The target is the bacterial tRNA (cytidine/uridine-2'-O-)-methyltransferase TrmJ.

Target sequence: MPSPCFERVIIVLHRPENPVNIGAVVRAMKNMGFGRLRLVQPALYTPADLLRIAHHAEDVIERIEHFDALDDALADAHFVVGTAAIHHPEHRTTNDLRSLAPELIQRAAGDNVALLFGPEADGLDRSALDRCHLIATIPTNPAYPALNLAQSVLLFLYELRIAVQCKEEVPLSHQAHATQAELERLFQLGEEALHVIDFFKYNPAAVMRTLRQIAYRAELRPDEVALLLAIARQMIRAASRRDVRTS

Starting minibinder sequence: SEERKAELEAELAFLQKRAAKRYKKMQKAGEKWQKAKAKYEKDKASGKATEEEKAEVARARREFYRRWKLYFSDERRIQRIKRELAELAQ

Backbone model:
Amino acid sequence: MPSPCFERVIIVLHRPENPVNIGAVVRAMKNMGFGRLRLVQPALYTPADLLRIAHHAEDVIERIEHFDALDDALADAHFVVGTAAIHHPEHRTTNDLRSLAPELIQRAAGDNVALLFGPEADGLDRSALDRCHLIATIPTNPAYPALNLAQSVLLFLYELRIAVQCKEEVPLSHQAHATQAELERLFQLGEEALHVIDFFKYNPAAVMRTLRQIAYRAELRPDEVALLLAIARQMIRAASRRDVRTS
Amino acid sequence: SEERKAELEAELAFLQKRAAKRYKKMQKAGEKWQKAKAKYEKDKASGKATEEEKAEVARARREFYRRWKLYFSDERRIQRIKRELAELAQ
Repeated sequence: MPSPCFERVIIVLHRPENPVNIGAVVRAMKNMGFGRLRLVQPALYTPADLLRIAHHAEDVIERIEHFDALDDALADAHFVVGTAAIHHPEHRTTNDLRSLAPELIQRAAGDNVALLFGPEADGLDRSALDRCHLIATIPTNPAYPALNLAQSVLLFLYELRIAVQCKEEVPLSHQAHATQAELERLFQLGEEALHVIDFFKYNPAAVMRTLRQIAYRAELRPDEVALLLAIARQMIRAASRRDVRTS
Repeated sequence: SEERKAELEAELAFLQKRAAKRYKKMQKAGEKWQKAKAKYEKDKASGKATEEEKAEVARARREFYRRWKLYFSDERRIQRIKRELAELAQ
């Protein structure tokens, strides 16, 4: 019954605050046939906290991975979908999970897709949003818009399950895409290169946010990332040679 | 069948004792983590937090989840044995 592509869908909870919500997420994952959960800096919880809510979910619980850093939890993801209750104009967004889900299923045939959910109280912070290829919102009643963490997860997983069940057999084209770790290396070296050539005038964070969005839209291959890294390294070398000549 | 039942009962008794020890160690690690976190948060609010305090919170958290995994490994095996024993009793 579980689709093979569901093994490439990774649910990532960033700093979940309440063990009850973690247990409810595990239950939703069991209900919908997903088995990969990553927790970044979770609040203290025990296996009993989860089993009390998610009966017979020992297989999912055993596979839980714990991380201290979000970048480590996302390192092997090829596409990262973040969640938000509000619009973020500096990021690519969608409010249409129904249309998004078939695309995510197609990606999951060959690529790791991370679904990233923020802390209950405040959601994903700016740094976490900057790691997302796409931000998805769930349309709700504007008078009462906030969903519980587990409700949000369940709605995403439901749409993925429906997309698989309704999907006609179509040969899937797969091209290797850069991992999030490769992209983060590029952004770090690129920022260093831009500092060395004195590119930044006022707001380096805003510039880098724009560059991240450009790279995410481009859906870079590993060889393209390697080319951009080589360019960044050459910029740094060129600045060093200039300094030697003037001293 | 009776030989299998005796083997499972012996393994269950062993695992229940080890799981109890592992649970206590997990609890102590959790208490240490929460104490380190409370101290860090208090010092951060007063502007006195150090990088050493922040690193201690991370180390204590990692140790708690290490103990978490050890405990759950035994608990999962215990539950599997209990189910098998129940099936043999039918």

All structures and effects on binding described here are computed, and none has been measured.

What happens when W68F puts a smaller aromatic ring in the binder's second helix? Predicted affinity is far lower than for the starting design, which remains the baseline. Trp68 donates a hydrogen bond to the backbone of target Tyr45 and lies against target Tyr45, Thr46, Pro47, Ile61 and His66. With phenylalanine, the binder cannot be placed reliably, suggesting that the indole's breadth, its NH group or both are needed.

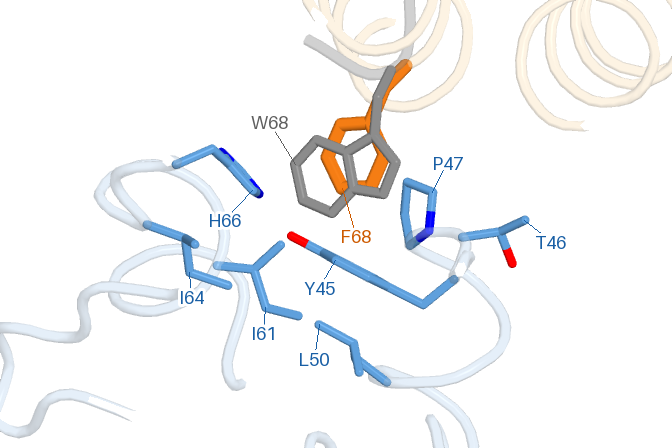
W68F near target Tyr45, Pro47 and Ile61, with the old side chain in gray, the new one in orange and target residues in blue. These views use one predicted model apiece and draw its polar contacts as dashes; the description keeps to bonds found in a majority of the models.

How does the binder fare with Y65W, one turn earlier in that helix? The change is computed to be favorable, and this candidate becomes the baseline. Like tyrosine, Trp65 rests against target Pro42, Tyr45 and His66. A hydrogen bond to the backbone of target Ala43 disappears, as does the contact between binder Phe64 and target Tyr45. The larger ring may cover the same patch well enough to outweigh both losses.

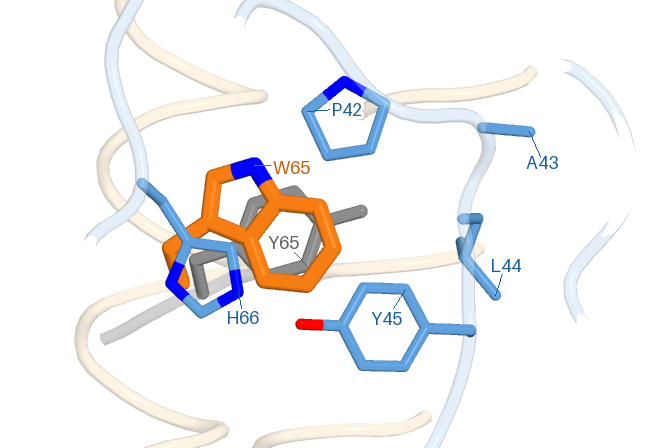
Y65W beside target Pro42, Ala43, Tyr45 and His66.

What does R62K, an exchange of positive residues in the second helix, do? Predicted affinity decreases. Arg62 lies against target Asp68 and forms a salt bridge with it, whereas lysine finds no lasting partner. Binder Lys69 also loses its hydrogen bond to the backbone of target Glu62, and new contacts from binder Met26, Arg61 and Arg83 apparently do not compensate. Arginine's longer reach and forked tip probably suit the carboxylate better.

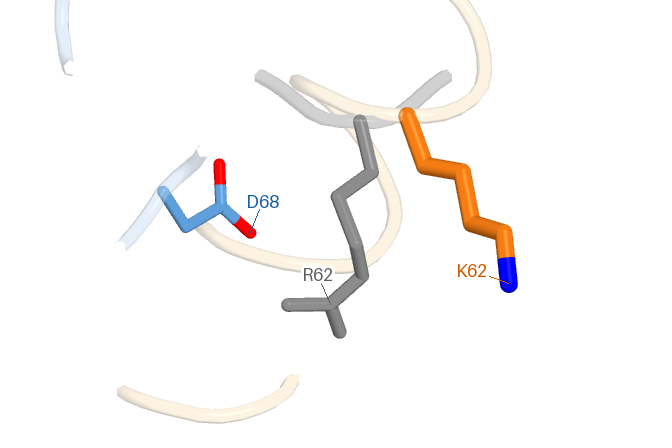
R62K beside target Asp68.

What follows from K69R, the opposite exchange, two turns farther along? It is predicted to be neutral, so the baseline keeps lysine. Lys69 donates hydrogen bonds to the backbone of target Glu62 and Ile64, while arginine only grazes target His66. Those bonds seem to contribute little, perhaps because water can satisfy the same groups.

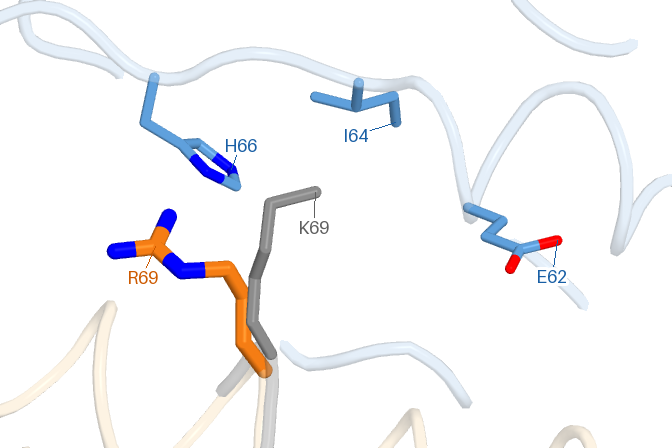
K69R with target Glu62, Ile64 and His66.

How does W65I, which puts a branched aliphatic residue in the second helix, compare? This candidate scores far below the baseline. Trp65 covers target Pro42, Tyr45 and His66, but isoleucine yields no dependable model of the complex. Since both tyrosine and tryptophan fit here, this cluster of target rings appears to call for a broad aromatic face, beyond simple hydrophobicity.

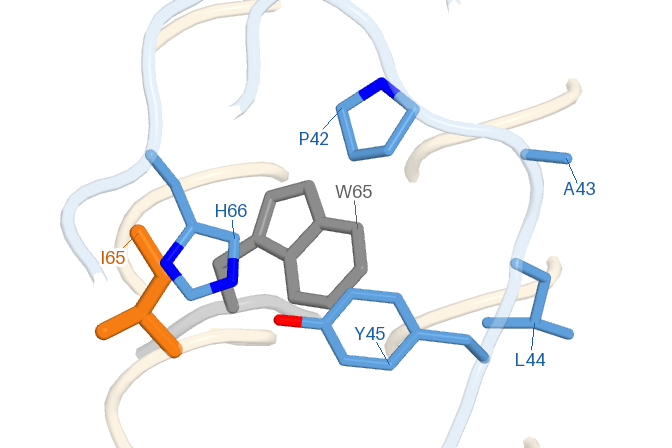
W65I with target Pro42, Tyr45 and His66.

What is the effect of Q79R, toward the end of the second helix? Predicted affinity increases, and the change joins Y65W in the baseline. Gln79 has no persistent contact with the target. Arginine lies along target Leu51 and Glu58 and forms a salt bridge with the latter. Binder Arg83 now pairs with Glu58 as well, and binder Met26 meets target Pro47. The gain plausibly comes from extending the interface, although this candidate alone cannot separate packing from charge.

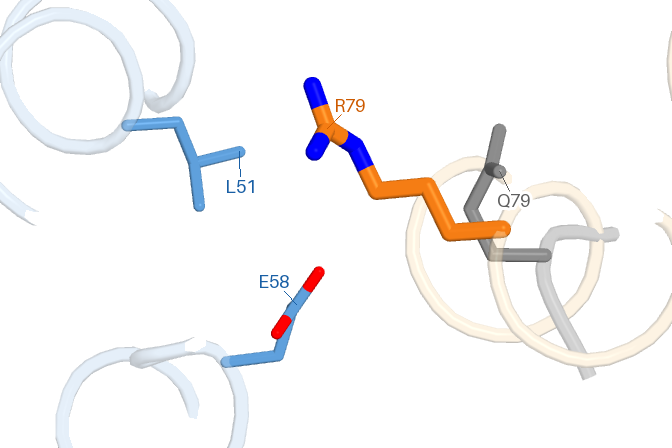
Q79R beside target Leu51 and Glu58.

What does K69R do now that the binder carries Arg79? Predicted affinity is essentially unchanged, and the change is not kept. In this baseline Lys69 only brushes target Ile64, and it is arginine that bonds to the backbone of target Glu62 and Ile64. Neither losing these hydrogen bonds earlier nor gaining them now makes a clear difference, which suggests they are incidental.

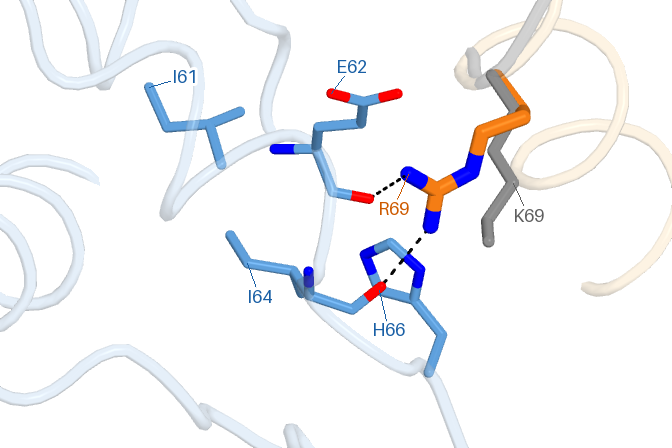
K69R near target Ile61, Glu62, Ile64 and His66.

What if F72M replaces a ring in the middle of the second helix with a flexible chain? The change is predicted to be strongly deleterious. Phe72 sits against target Pro47, Glu58, Ile61 and Glu62, and methionine keeps all but Glu58. Nearby packing also suffers: binder Trp68, Arg76 and Arg79 no longer rest on target Thr46, Glu58 and Leu51, respectively, though Arg79 gains a salt bridge to target Glu62. The rigid ring may both fill this site and help seat its neighbors.

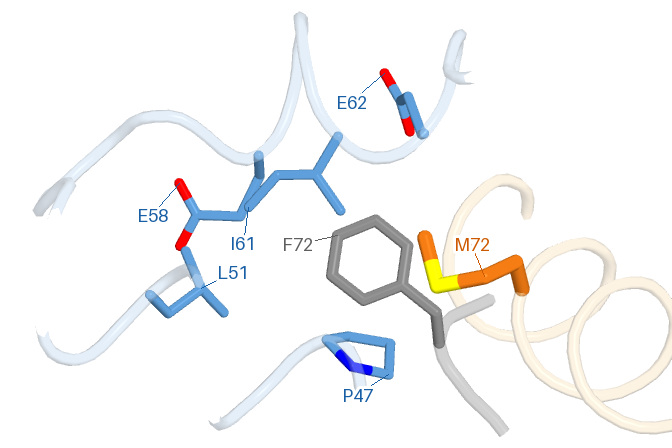
F72M among target Pro47, Glu58, Ile61 and Glu62.

How does F72Y, which adds a hydroxyl to the binder's ring, turn out? It scores below the baseline, though less severely than methionine. Tyrosine touches the same target residues as phenylalanine and adds a hydrogen bond to the backbone of target Glu58, so the contacts alone do not explain the loss. One possibility is that stripping water from the hydroxyl costs more than the new bond returns.

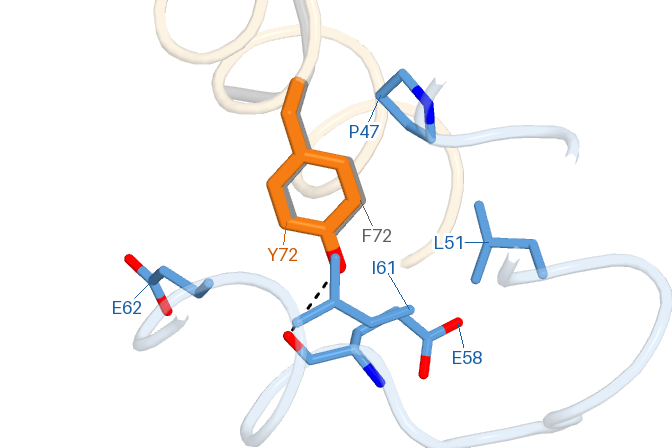
F72Y with target Pro47, Glu58, Ile61 and Glu62.

What comes of placing a positive charge at this binder position with F72R? Predicted affinity decreases sharply. Target Glu58 and Glu62 might look like natural partners for arginine, yet no trustworthy binding arrangement emerges. Phenylalanine also contacts target Pro47 and Ile61, so the site is probably best read as a nonpolar patch with acidic edges.

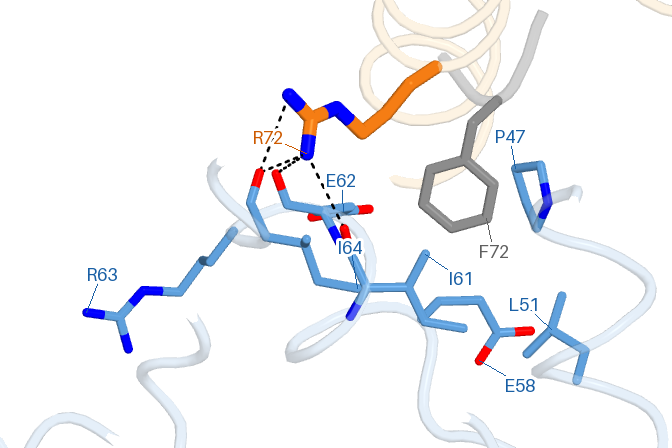
F72R near target Pro47, Glu58, Ile61 and Glu62.

How does the binder respond to R62L, which makes a second-helix position nonpolar? The change is computed to be unfavorable. Leucine still touches target Asp68 but cannot reproduce arginine's salt bridge. Lysine offered charge without steady contact, and leucine offers contact without charge, so the position appears to need both.

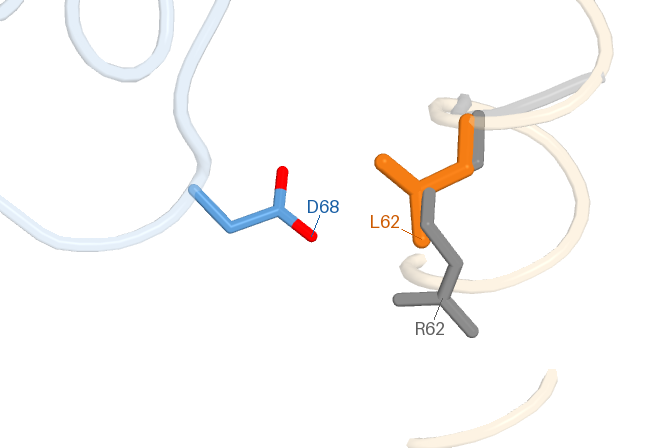
R62L next to target Asp68.

Where does F72S, with its small polar side chain, leave the binder? This candidate scores far below the baseline. Serine is too short to span the surface that Phe72 covers, from target Pro47 and Ile61 to Glu58 and Glu62, and the binder's placement becomes uncertain. Together with the other replacements, this points to a need for a bulky, nonpolar ring.

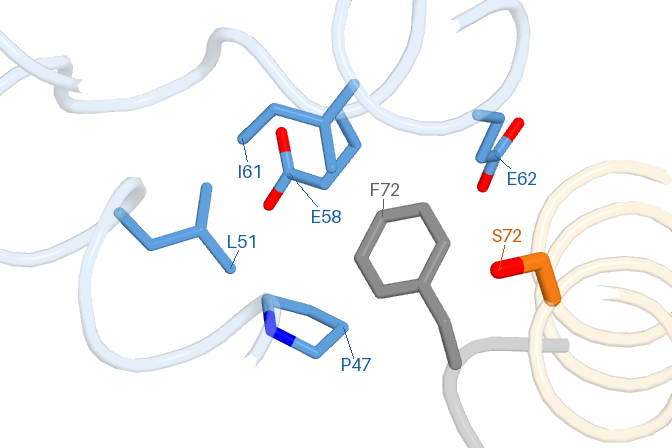
F72S beside target Pro47, Glu58, Ile61 and Glu62.

What happens in the binder's first helix when G30R adds a long side chain? Predicted affinity is lower. Gly30 hardly reaches target Leu44, whereas arginine lies against it and bonds to its backbone. Binder Trp65 also gains contact with Leu44, but binder Gln34 loses it, and binder Met26 parts from target Pro47. The added bulk may disturb the way this helix rests on the target loop.

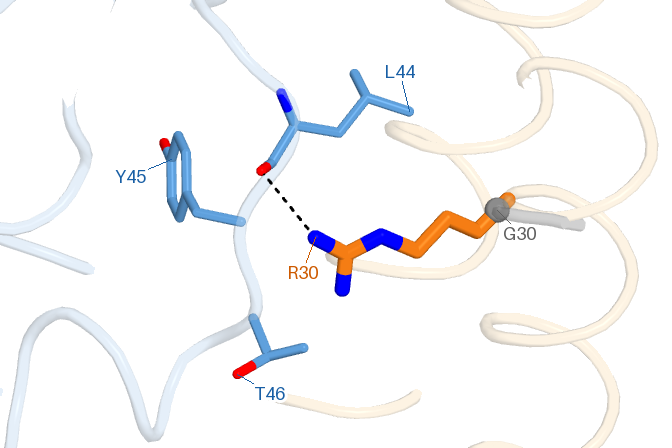
G30R near target Leu44, Tyr45 and Thr46.

What is the result of R79L, which removes a charge late in the second helix? It is predicted to be neutral, and Arg79 stays in the baseline. Leucine keeps contact with target Glu58 but gives up the salt bridge and the contact with target Leu51, while binder Arg83 gains a hydrogen bond to target His56. The salt bridge therefore seems dispensable: packing against Glu58 may be enough, or the new bond may compensate.

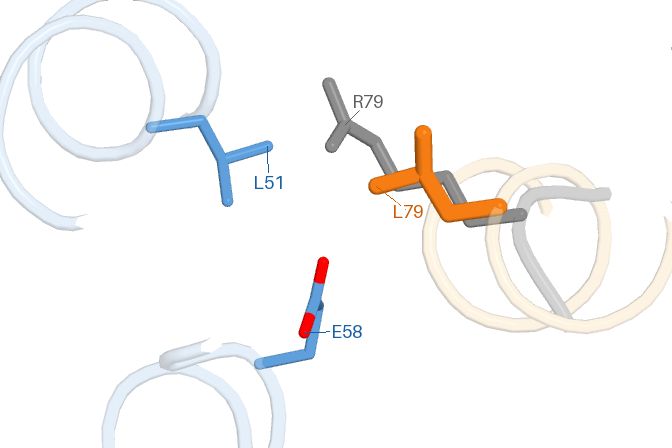
R79L with target Leu51 and Glu58.

How does R61K, a conservative change in the second helix, compare with the baseline? It is predicted to be deleterious. Lysine preserves this position's salt bridge to target Asp68, but binder Arg62 loses its own bridge to that residue, and binder Trp68 loses contact with target His66. The cost seems to be indirect, perhaps because the helix shifts to bring the shorter side chain within reach.

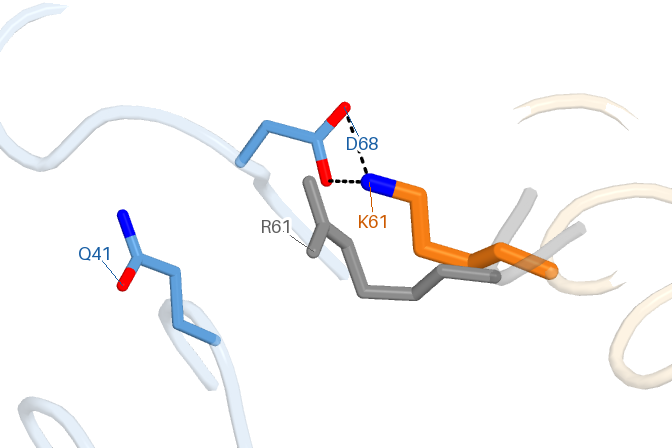
R61K beside target Gln41 and Asp68.

What does W68I do by exchanging the binder's indole for an aliphatic group? Predicted affinity is far lower. Isoleucine cannot supply tryptophan's hydrogen bond to the backbone of target Tyr45 and has much less surface to offer target Pro47, Ile61 and their neighbors. No reliable complex is modelled, implying that hydrophobicity alone is insufficient here.

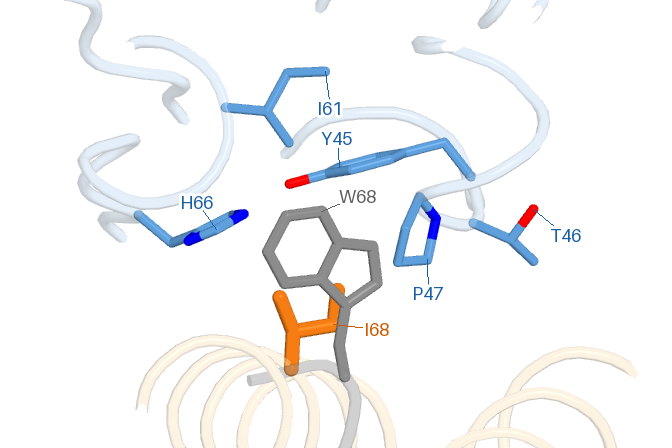
W68I among target Tyr45, Thr46, Pro47, Ile61 and His66.

What about W68T, which places a hydroxyl at that binder position? The change is computed to be highly unfavorable. Threonine can donate a hydrogen bond but is probably too short to reach the backbone of target Tyr45 or cover the surrounding patch, and the binding geometry is left unresolved. Like phenylalanine and isoleucine, it lacks tryptophan's combination of a wide surface and a far-reaching donor.

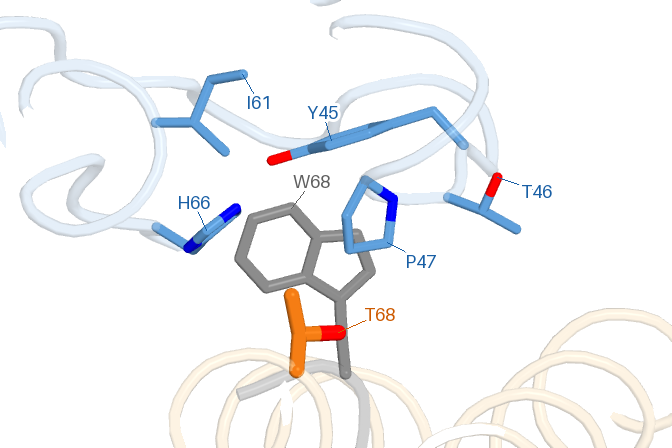
W68T with target Tyr45, Thr46, Pro47, Ile61 and His66.

The best design overall carries Y65W and Q79R. Its predicted affinity is far higher than that of the starting design, and its interface is modelled with confidence.

Its sequence: SEERKAELEAELAFLQKRAAKRYKKMQKAGEKWQKAKAKYEKDKASGKATEEEKAEVARARREFWRRWKLYFSDERRIRRIKRELAELAQ

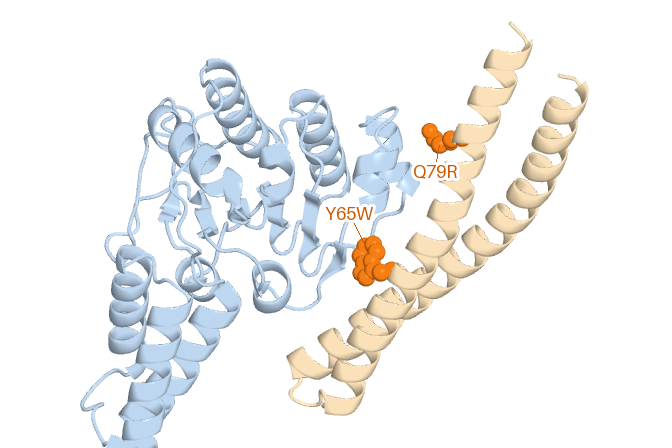
The whole final complex, with the target in pale blue, the binder in pale orange and the changed side chains, Trp65 and Arg79, as orange spheres.

Against this face of TrmJ, the predictions favor a helix that presents a row of aromatic residues. Binder position 65 does best with tryptophan over target Pro42, Tyr45 and His66. Position 68 needs tryptophan, which covers the central patch and bonds to the backbone of target Tyr45, and position 72 needs phenylalanine against target Pro47 and Ile61. At one end of this row, arginines at binder positions 61 and 62 are favored for pairing with target Asp68. At the other, position 79 accepts either arginine or leucine against target Glu58. Binder Arg76 and Arg83 also pair with the target's glutamates there, though neither is varied, while position 69 takes lysine or arginine equally well.

The predictions argue against shrinking the aromatic residues, adding polarity at binder position 72, substituting lysine at 61 or 62, removing the charge at 62, or crowding position 30 with arginine. An extra hydrogen bond is not in itself a reason to expect tighter binding, so the fit of the aromatic row should come first.